# Fitting an antibody to a Porphyromonas carrier-like protein

A threonine sits at the start of a helix, where the backbone of an antibody loop hydrogen-bonds to it. It belongs to our target, the putative Se/S carrier protein-like domain-containing protein from Porphyromonas.

Target sequence: MSYEADSRFFLFSTTRDFIRAMKAAEQAELTYRVIAVPTHLSAECGMCLHISSAQEELLETILKRISIPYTIGI

Starting antibody Fv: VH: QVQLVQSGAEVKKPGASVKVSCKAFGYNFTSLMLHWVRQAPGQGLEWVGWIIIKLGTTNYAQKFQGRVTMTRDTSISTAYMELSRLRSDDTAVYYCARLPLDDDDPDIWGQGTMVTVSS VL: DIQMTQSPSSVSASVGDRVTIACRASESIRDALNWYQQRPGKAPQLLIYAADNLESGVPSRFSGSGSGTDFTLTINSLQPEDFATYYCQQYYTVTITFGGGTKLEIK

Modelled complex:
Amino acid sequence: MSYEADSRFFLFSTTRDFIRAMKAAEQAELTYRVIAVPTHLSAECGMCLHISSAQEELLETILKRISIPYTIGI
Amino acid sequence: QVQLVQSGAEVKKPGASVKVSCKAFGYNFTSLMLHWVRQAPGQGLEWVGWIIIKLGTTNYAQKFQGRVTMTRDTSISTAYMELSRLRSDDTAVYYCARLPLDDDDPDIWGQGTMVTVSS
Amino acid sequence: DIQMTQSPSSVSASVGDRVTIACRASESIRDALNWYQQRPGKAPQLLIYAADNLESGVPSRFSGSGSGTDFTLTINSLQPEDFATYYCQQYYTVTITFGGGTKLEIK
């Protein structure tokens, strides 16, 4: 899979956190994809949210507000 | 509330394919993450995979990689599971289900579709 | 994949008995475990979510406990409708796995 330079990958350690994060992104009407964690990154969940860098700060704010732990890869 | 209604029983020969449908009623189909779970006669539950309806993204159990395809048609609120190169040990009831993976919602199961593979 | 091992595979008990069913994960799943009841000819139905939370409408004689790798479903004072098969299911990872099931039969 080819990734654009402005890609951001939000990574989670559990399925629960991944699903909660996906629902929060949907409710906030973000543009996102769900993909397998890219091979240069790793996370126990195995799936991640793929968004543009323009939406990074908004998604971070949302996830912090609802206390979902995450990390960000590029 | 979601109700999941599945297509009827199927009888297939070894080597054929089967496509089971699962139609959602009662609320927003595109908000669903649907699982497929099968159960051979007298045996336990076996997870086949899931599909995120809005995105079309799938995740399959390793055992079914290369033989299963999960799709959906949002215009008719219907998900599909197709299993190819059938063999006798694929004989099972196939369920579509919403499983409570984020602790928020109760489970919802289709009624099951019996697929019998016999020569 | 995380393997889920249930024991025993079957148990015979009488109405009024207390029964304990075990589920072991091959690696830690924290509390990401569901328990289901399946009556003959029916789809499974959720009993317990997140290891120890009783689903709405489930009788209080059912309880769950455990975390990490070892989990228990307990049924106090068995009723005739409790004779069914019980499954654990982990959801810690996005690849879901079920235990092999425990059939609870009338003695």

All structures here are computer models, and their binding effects are predicted rather than measured. Numbering runs sequentially along each chain.

That threonine is target T15, and the loop is light-chain CDR-L3. Heavy-chain CDR-H2 covers a hydrophobic patch of target M22, Y32, V34 and M47, while aspartates in CDR-H3 pair with target R16 and K23.

## 1. Heavy-chain L101Q / light-chain Y91D

L101Q/Y91D, compared with the starting design, is predicted to reduce affinity sharply. Heavy-chain L101 originally rests against target T15, and the backbone of light-chain Y91 hydrogen-bonds to the same residue. The variant has no reliable binding pose. Added polarity may be unwelcome here, but either replacement could be responsible.

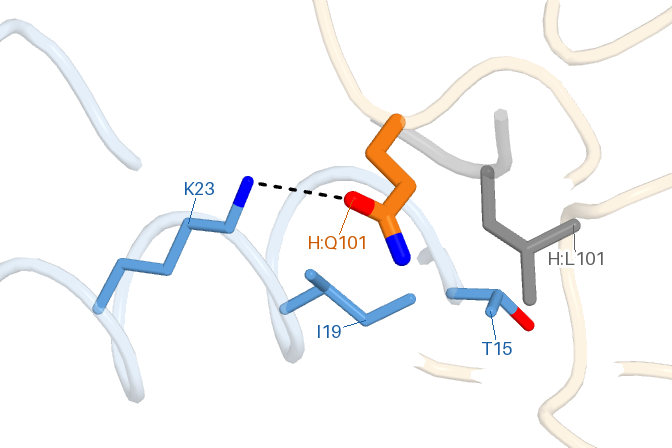
Heavy-chain L101Q near target T15, I19 and K23, with the old side chain gray, the new one orange and target residues blue. The close-ups each come from a single predicted structure, whose polar contacts are dashed; the discussion ignores those that don't recur across predictions.

## 2. Light-chain Y92V

All told, the Y92V variant is predicted to bind far more weakly. The tyrosine lies against target T14 and hydrogen-bonds to target E44, while its backbone holds target T15. With valine, the antibody cannot be placed confidently, perhaps because this short side chain offers the glutamate no polar partner.

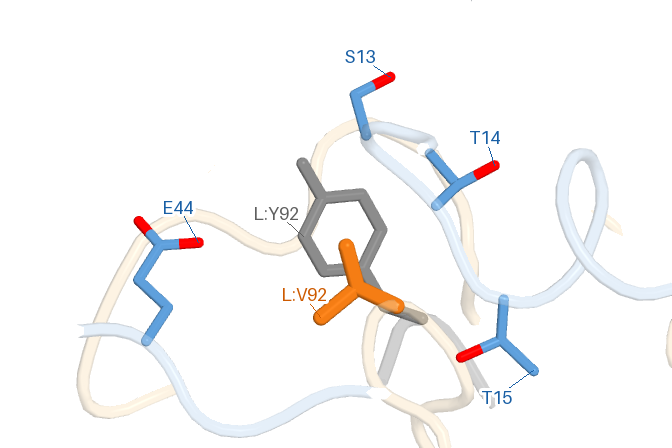
Light-chain Y92V with target S13, T14, T15 and E44.

## 3. Heavy-chain L101V

Relative to the starting design, L101V makes the antibody a much poorer predicted binder. Leucine's contact with target T15 gives way to an uncertain pose. Valine is also hydrophobic, but it is shorter and branches nearer the backbone, suggesting that reach and shape matter.

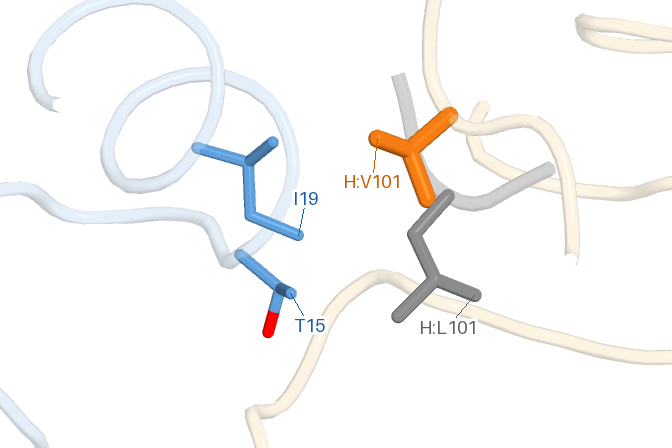
Heavy-chain L101V beside target T15 and I19.

## 4. Heavy-chain L101R

One would expect the L101R variant to bind far more weakly than the starting design. Arginine has ample reach, yet no convincing complex emerges. Its charged tip probably suits the space beside target T15 less well than leucine's hydrocarbon does.

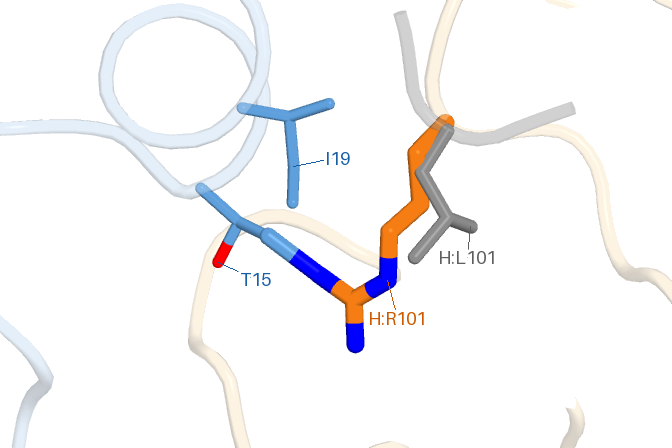
Heavy-chain L101R beside target T15 and I19.

## 5. Heavy-chain I52L / light-chain L33V

What I52L/L33V produces is tighter predicted binding. Heavy-chain L52 touches target M22 and V34, as isoleucine did, and light-chain position 33 makes no lasting target contact before or after. Elsewhere, light-chain Y92 now leans on target E44, and light-chain V94 gains a backbone-to-backbone hydrogen bond with target C45.

Either replacement might subtly reseat CDR-L3. Both carry forward in the best design so far.

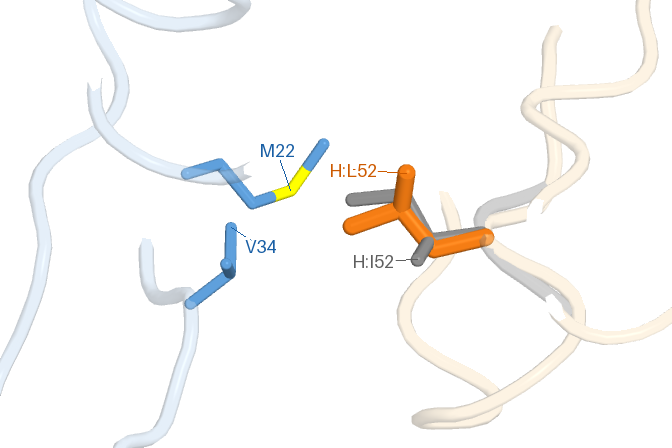
Heavy-chain I52L with target M22 and V34.

## 6. Heavy-chain L55I

L55I, compared with the best design so far, is predicted to reduce affinity greatly. Leucine nestles against target Y32 and V34, whereas its isomer yields no dependable pose. Moving the branch toward the backbone may spoil the fit.

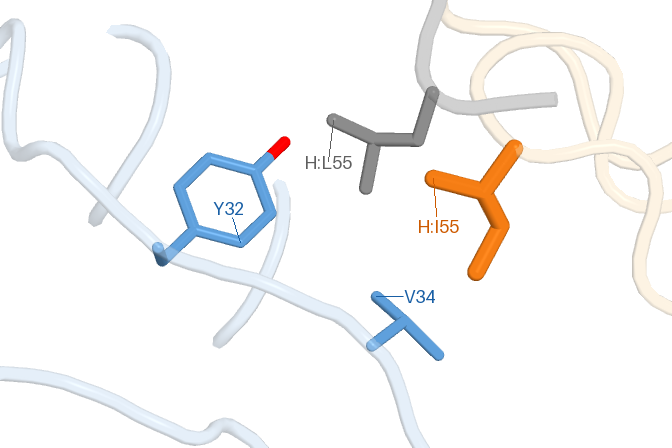
Heavy-chain L55I with target Y32 and V34.

## 7. Light-chain Y92K/V94A

All told, the Y92K/V94A variant is modelled to bind more strongly. Lysine keeps the contacts with target T14 and T15 and replaces the hydrogen bond to target E44 with a salt bridge. Light-chain R30 also pairs with that glutamate.

Alanine retains the backbone bonds to target T15 and C45 and still touches target M47, but gives up valine's packing against target T15, F18 and C45. Heavy-chain N59 loses contact with target M47. Better charge pairing may outweigh the lost packing, though neither replacement is tested alone. Both carry forward.

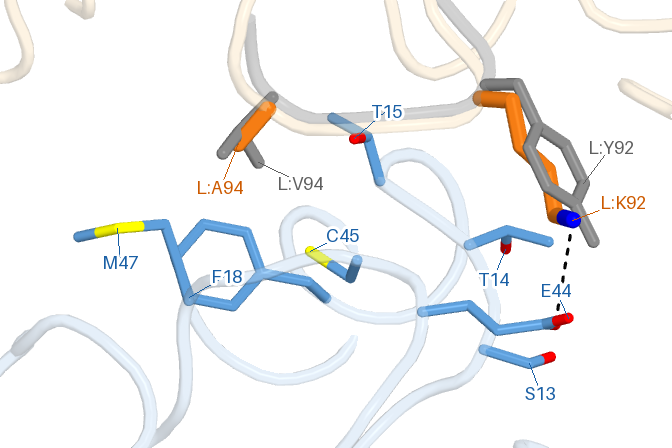
Light-chain Y92K/V94A among target S13, T14, T15, F18, E44, C45 and M47.

## 8. Heavy-chain T57V/D105Q

Relative to the best design so far, T57V/D105Q makes a far poorer predicted binder. Heavy-chain T57 touches target V34 and hydrogen-bonds to its backbone, while heavy-chain D105 forms a salt bridge with target K23. Valine lacks the hydroxyl and glutamine lacks the charge, so either loss could explain the unresolved pose.

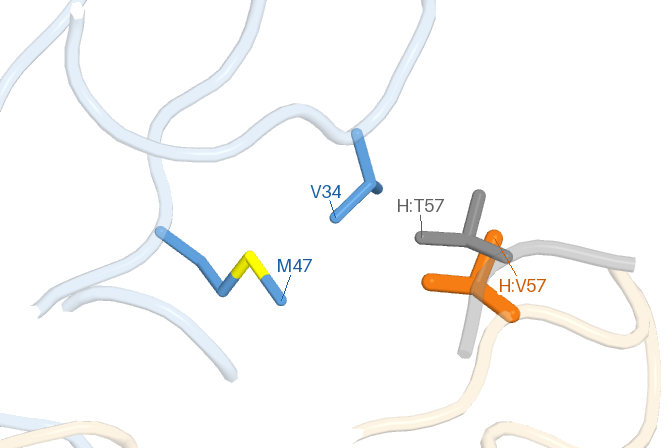
Heavy-chain T57V with target V34 and M47.

## 9. Light-chain A32D/K92Y

One would expect the A32D/K92Y variant to bind more weakly than the best design so far. Where alanine had no steady contact, light-chain D32 forms a salt bridge with target R16, as does its neighbour D31. The restored tyrosine touches and hydrogen-bonds to target E44, but the salt bridges to it from light-chain K92 and R30 disappear. The trade may be unfavorable, or adjacent aspartates may carry their own cost.

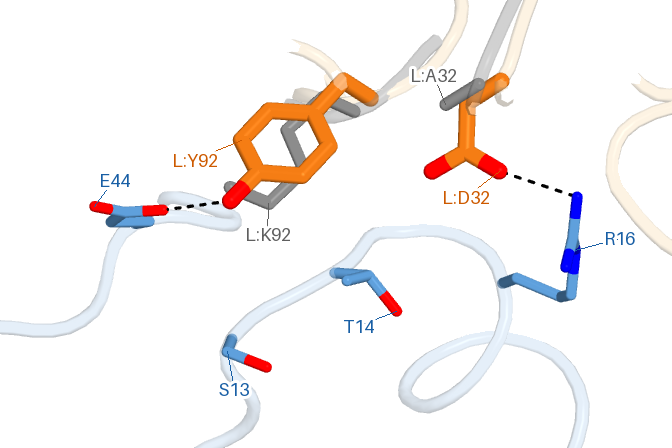
Light-chain A32D/K92Y with target S13, T14, R16 and E44.

## 10. Heavy-chain L52V/D103G

What L52V/D103G produces is much weaker computed binding. Valine shortens the side chain that meets target M22 and V34, while glycine removes the charge paired with target R16 and may loosen CDR-H3. No trustworthy pose remains, and the two effects cannot be separated.

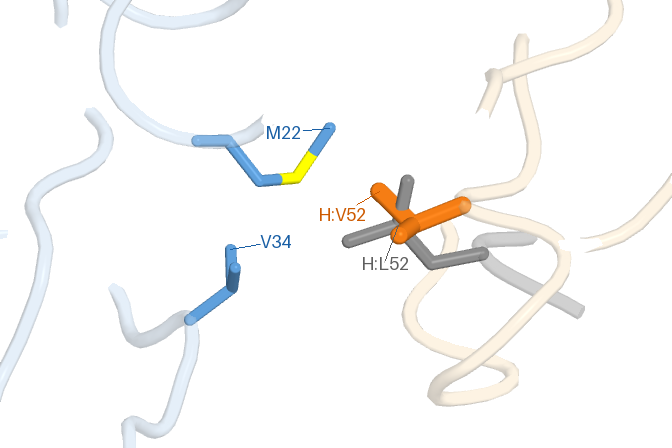
Heavy-chain L52V with target M22 and V34.

## 11. Heavy-chain L101N

L101N is predicted to reduce affinity steeply. In the best design so far, leucine touches target T15 and I19. Asparagine has a similar shape but is polar, and it leaves the pose in doubt, suggesting that hydrophobic character matters alongside reach.

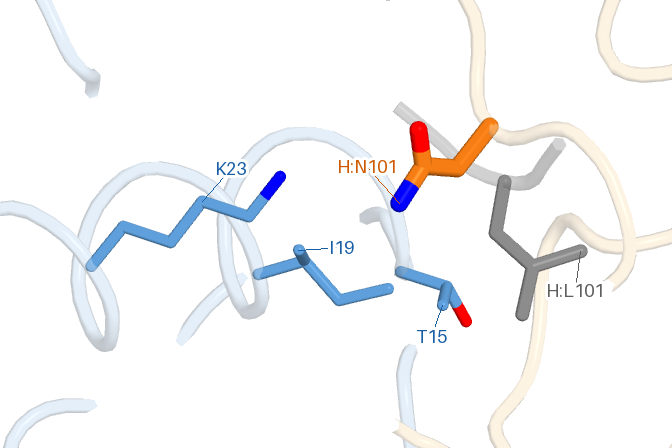
Heavy-chain L101N, laid onto the earlier design's pose, with target T15, I19 and K23.

## 12. Heavy-chain L52Y/D105P

All told, the L52Y/D105P variant is predicted to bind far more weakly, and it finds no credible pose. Tyrosine may crowd target M22 and V34, where leucine fits. Proline removes the charge paired with target K23 and restricts the loop's backbone. Either could do the damage.

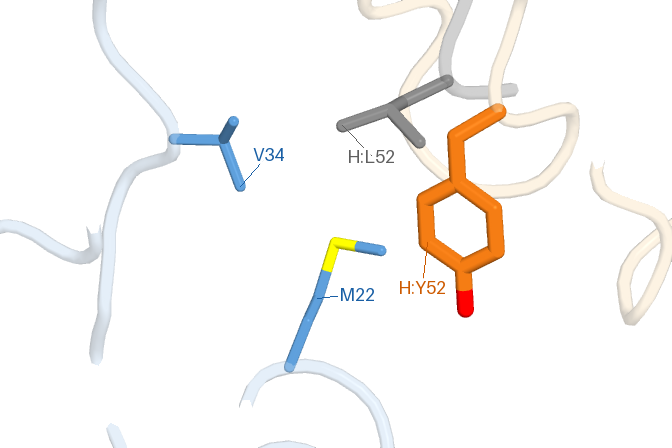
Heavy-chain L52Y with target M22 and V34.

## 13. Light-chain T93S

Relative to the best design so far, T93S makes the antibody a much poorer predicted binder. The backbone hydrogen bond to target T15 survives, though light-chain R30 loses its salt bridge with target E44. Threonine's methyl group may help shape the loop, but the contacts do not explain so large a drop.

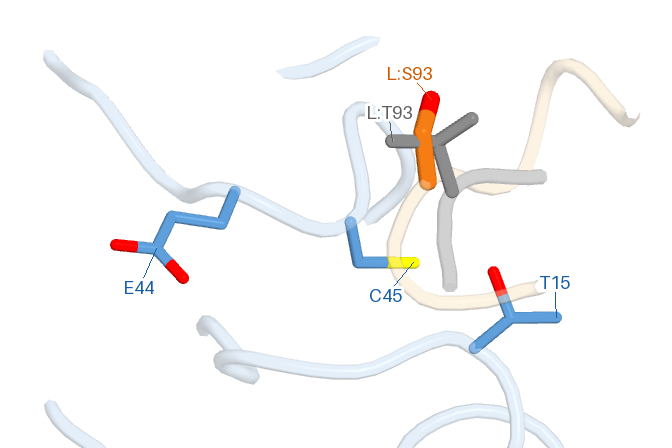
Light-chain T93S with target T15, E44 and C45.

## 14. Heavy-chain P100R

One would expect the P100R variant to bind more tightly than the best design so far. Neither proline nor arginine touches the target consistently, so the benefit probably comes from an adjustment of CDR-H3. Heavy-chain D103 now presses against target R16, and heavy-chain R98 no longer sits near the like charge of target K23.

In exchange, heavy-chain L101 loses contact with target T15, and light-chain R30 loses its salt bridge with target E44. P100R carries forward.

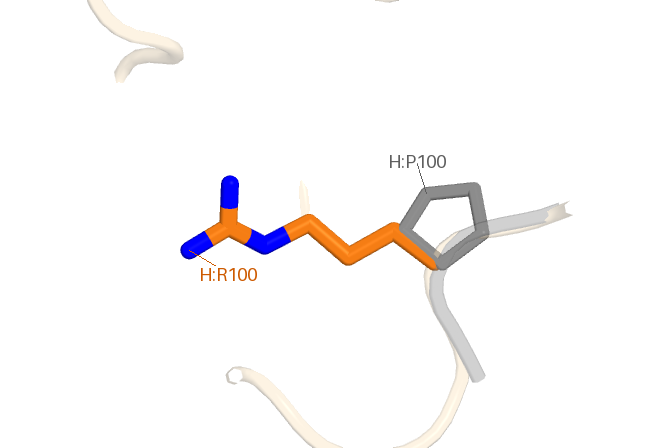
Heavy-chain P100R, with no target residue close enough to draw.

## 15. Heavy-chain L101Y / light-chain K92H

What L101Y/K92H produces is weaker predicted binding. Heavy-chain Y101 keeps leucine's contact with target I19 and also reaches target T15. Light-chain H92 holds target T14 and T15 but lacks the salt bridge to target E44.

Meanwhile, heavy-chain D102 trades target I19 and K23 for target R16 and R20, and heavy-chain D103 loses its packing against target R16. The missing charge or the rearranged loop could be responsible.

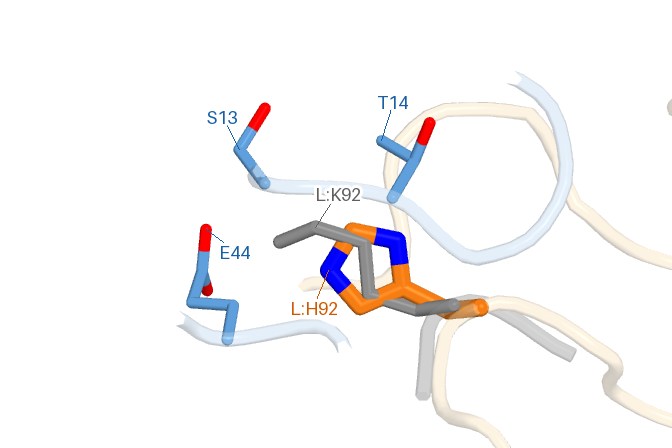
Light-chain K92H with target S13, T14 and E44.

## 16. Light-chain Y91W

Y91W, compared with the best design so far, is predicted to reduce affinity severely. Tryptophan keeps the backbone bond to target T15 and adds contact with target R16. However, packing is lost between heavy-chain D102 and target I19, heavy-chain D103 and target R16, and light-chain A94 and target M47. The larger ring may push other parts of the interface out of place.

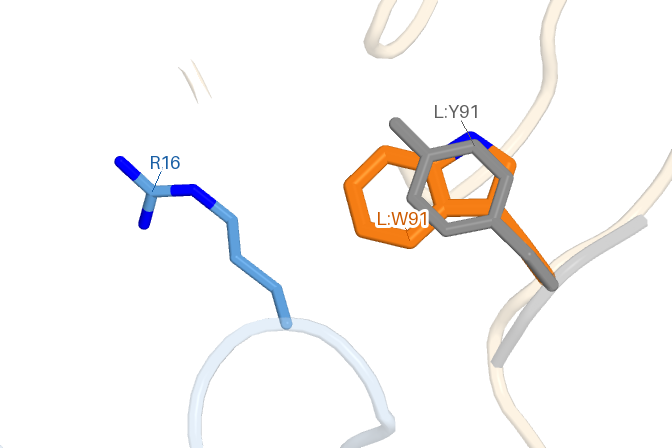
Light-chain Y91W beside target R16.

## 17. Heavy-chain N28T

All told, the N28T variant is predicted to bind about as well as the best design so far. Neither side chain at this CDR-H1 position makes steady target contact, which fits the neutral result. The replacement is not kept.

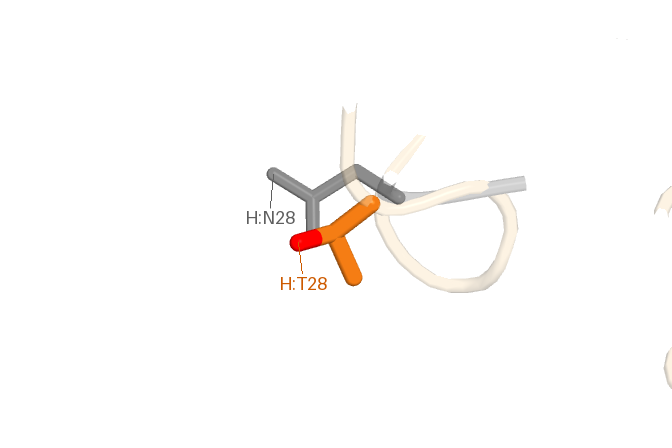
Heavy-chain N28T, with no target residue close enough to draw.

## What this target wants

The overall best design combines heavy-chain I52L/P100R with light-chain L33V/Y92K/V94A. Its modelled interface is confident, and it is predicted to bind far better than the starting design.

Final sequence: VH: QVQLVQSGAEVKKPGASVKVSCKAFGYNFTSLMLHWVRQAPGQGLEWVGWILIKLGTTNYAQKFQGRVTMTRDTSISTAYMELSRLRSDDTAVYYCARLRLDDDDPDIWGQGTMVTVSS VL: DIQMTQSPSSVSASVGDRVTIACRASESIRDAVNWYQQRPGKAPQLLIYAADNLESGVPSRFSGSGSGTDFTLTINSLQPEDFATYYCQQYKTATITFGGGTKLEIK

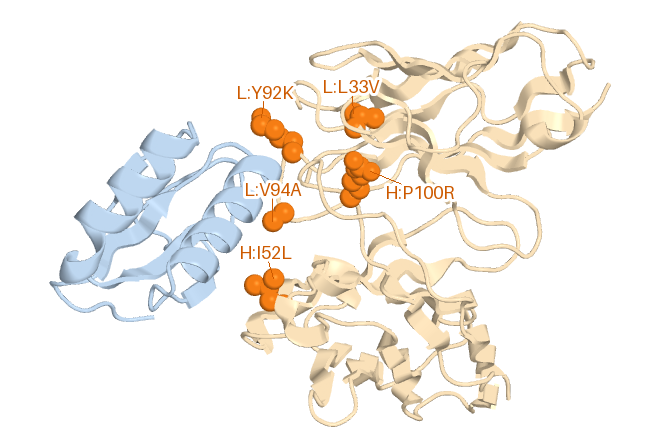
The whole final complex, with the target pale blue, the antibody pale orange and side chains that differ from the start as orange spheres.

The predictions favor a CDR-L3 whose backbone hydrogen-bonds to target T15 and C45, with light-chain K92 facing target E44 alongside a small A94. Light-chain Y91 and T93 are best retained, even though they bind through their backbones.

On the heavy chain, they favor leucines at positions 52 and 55 over target M22, Y32 and V34, and another at 101 against target I19. Heavy-chain M33 and W50 add hydrophobic cover, and T57 offers a hydroxyl to the target backbone. Opposite charges complete the interface: heavy-chain K54 meets target E26, and heavy-chain D102, D103 and D105 meet target R16 and K23. Arginine at heavy-chain 100 appears to help indirectly.

The predictions argue against short, polar or charged replacements at heavy-chain 101, valine at light-chain 92 and extra bulk at light-chain 91. Removing the CDR-H3 aspartates also looks risky, though it is only tried alongside other replacements. Even conservative changes, such as heavy-chain L55I and light-chain T93S, can carry a large predicted cost.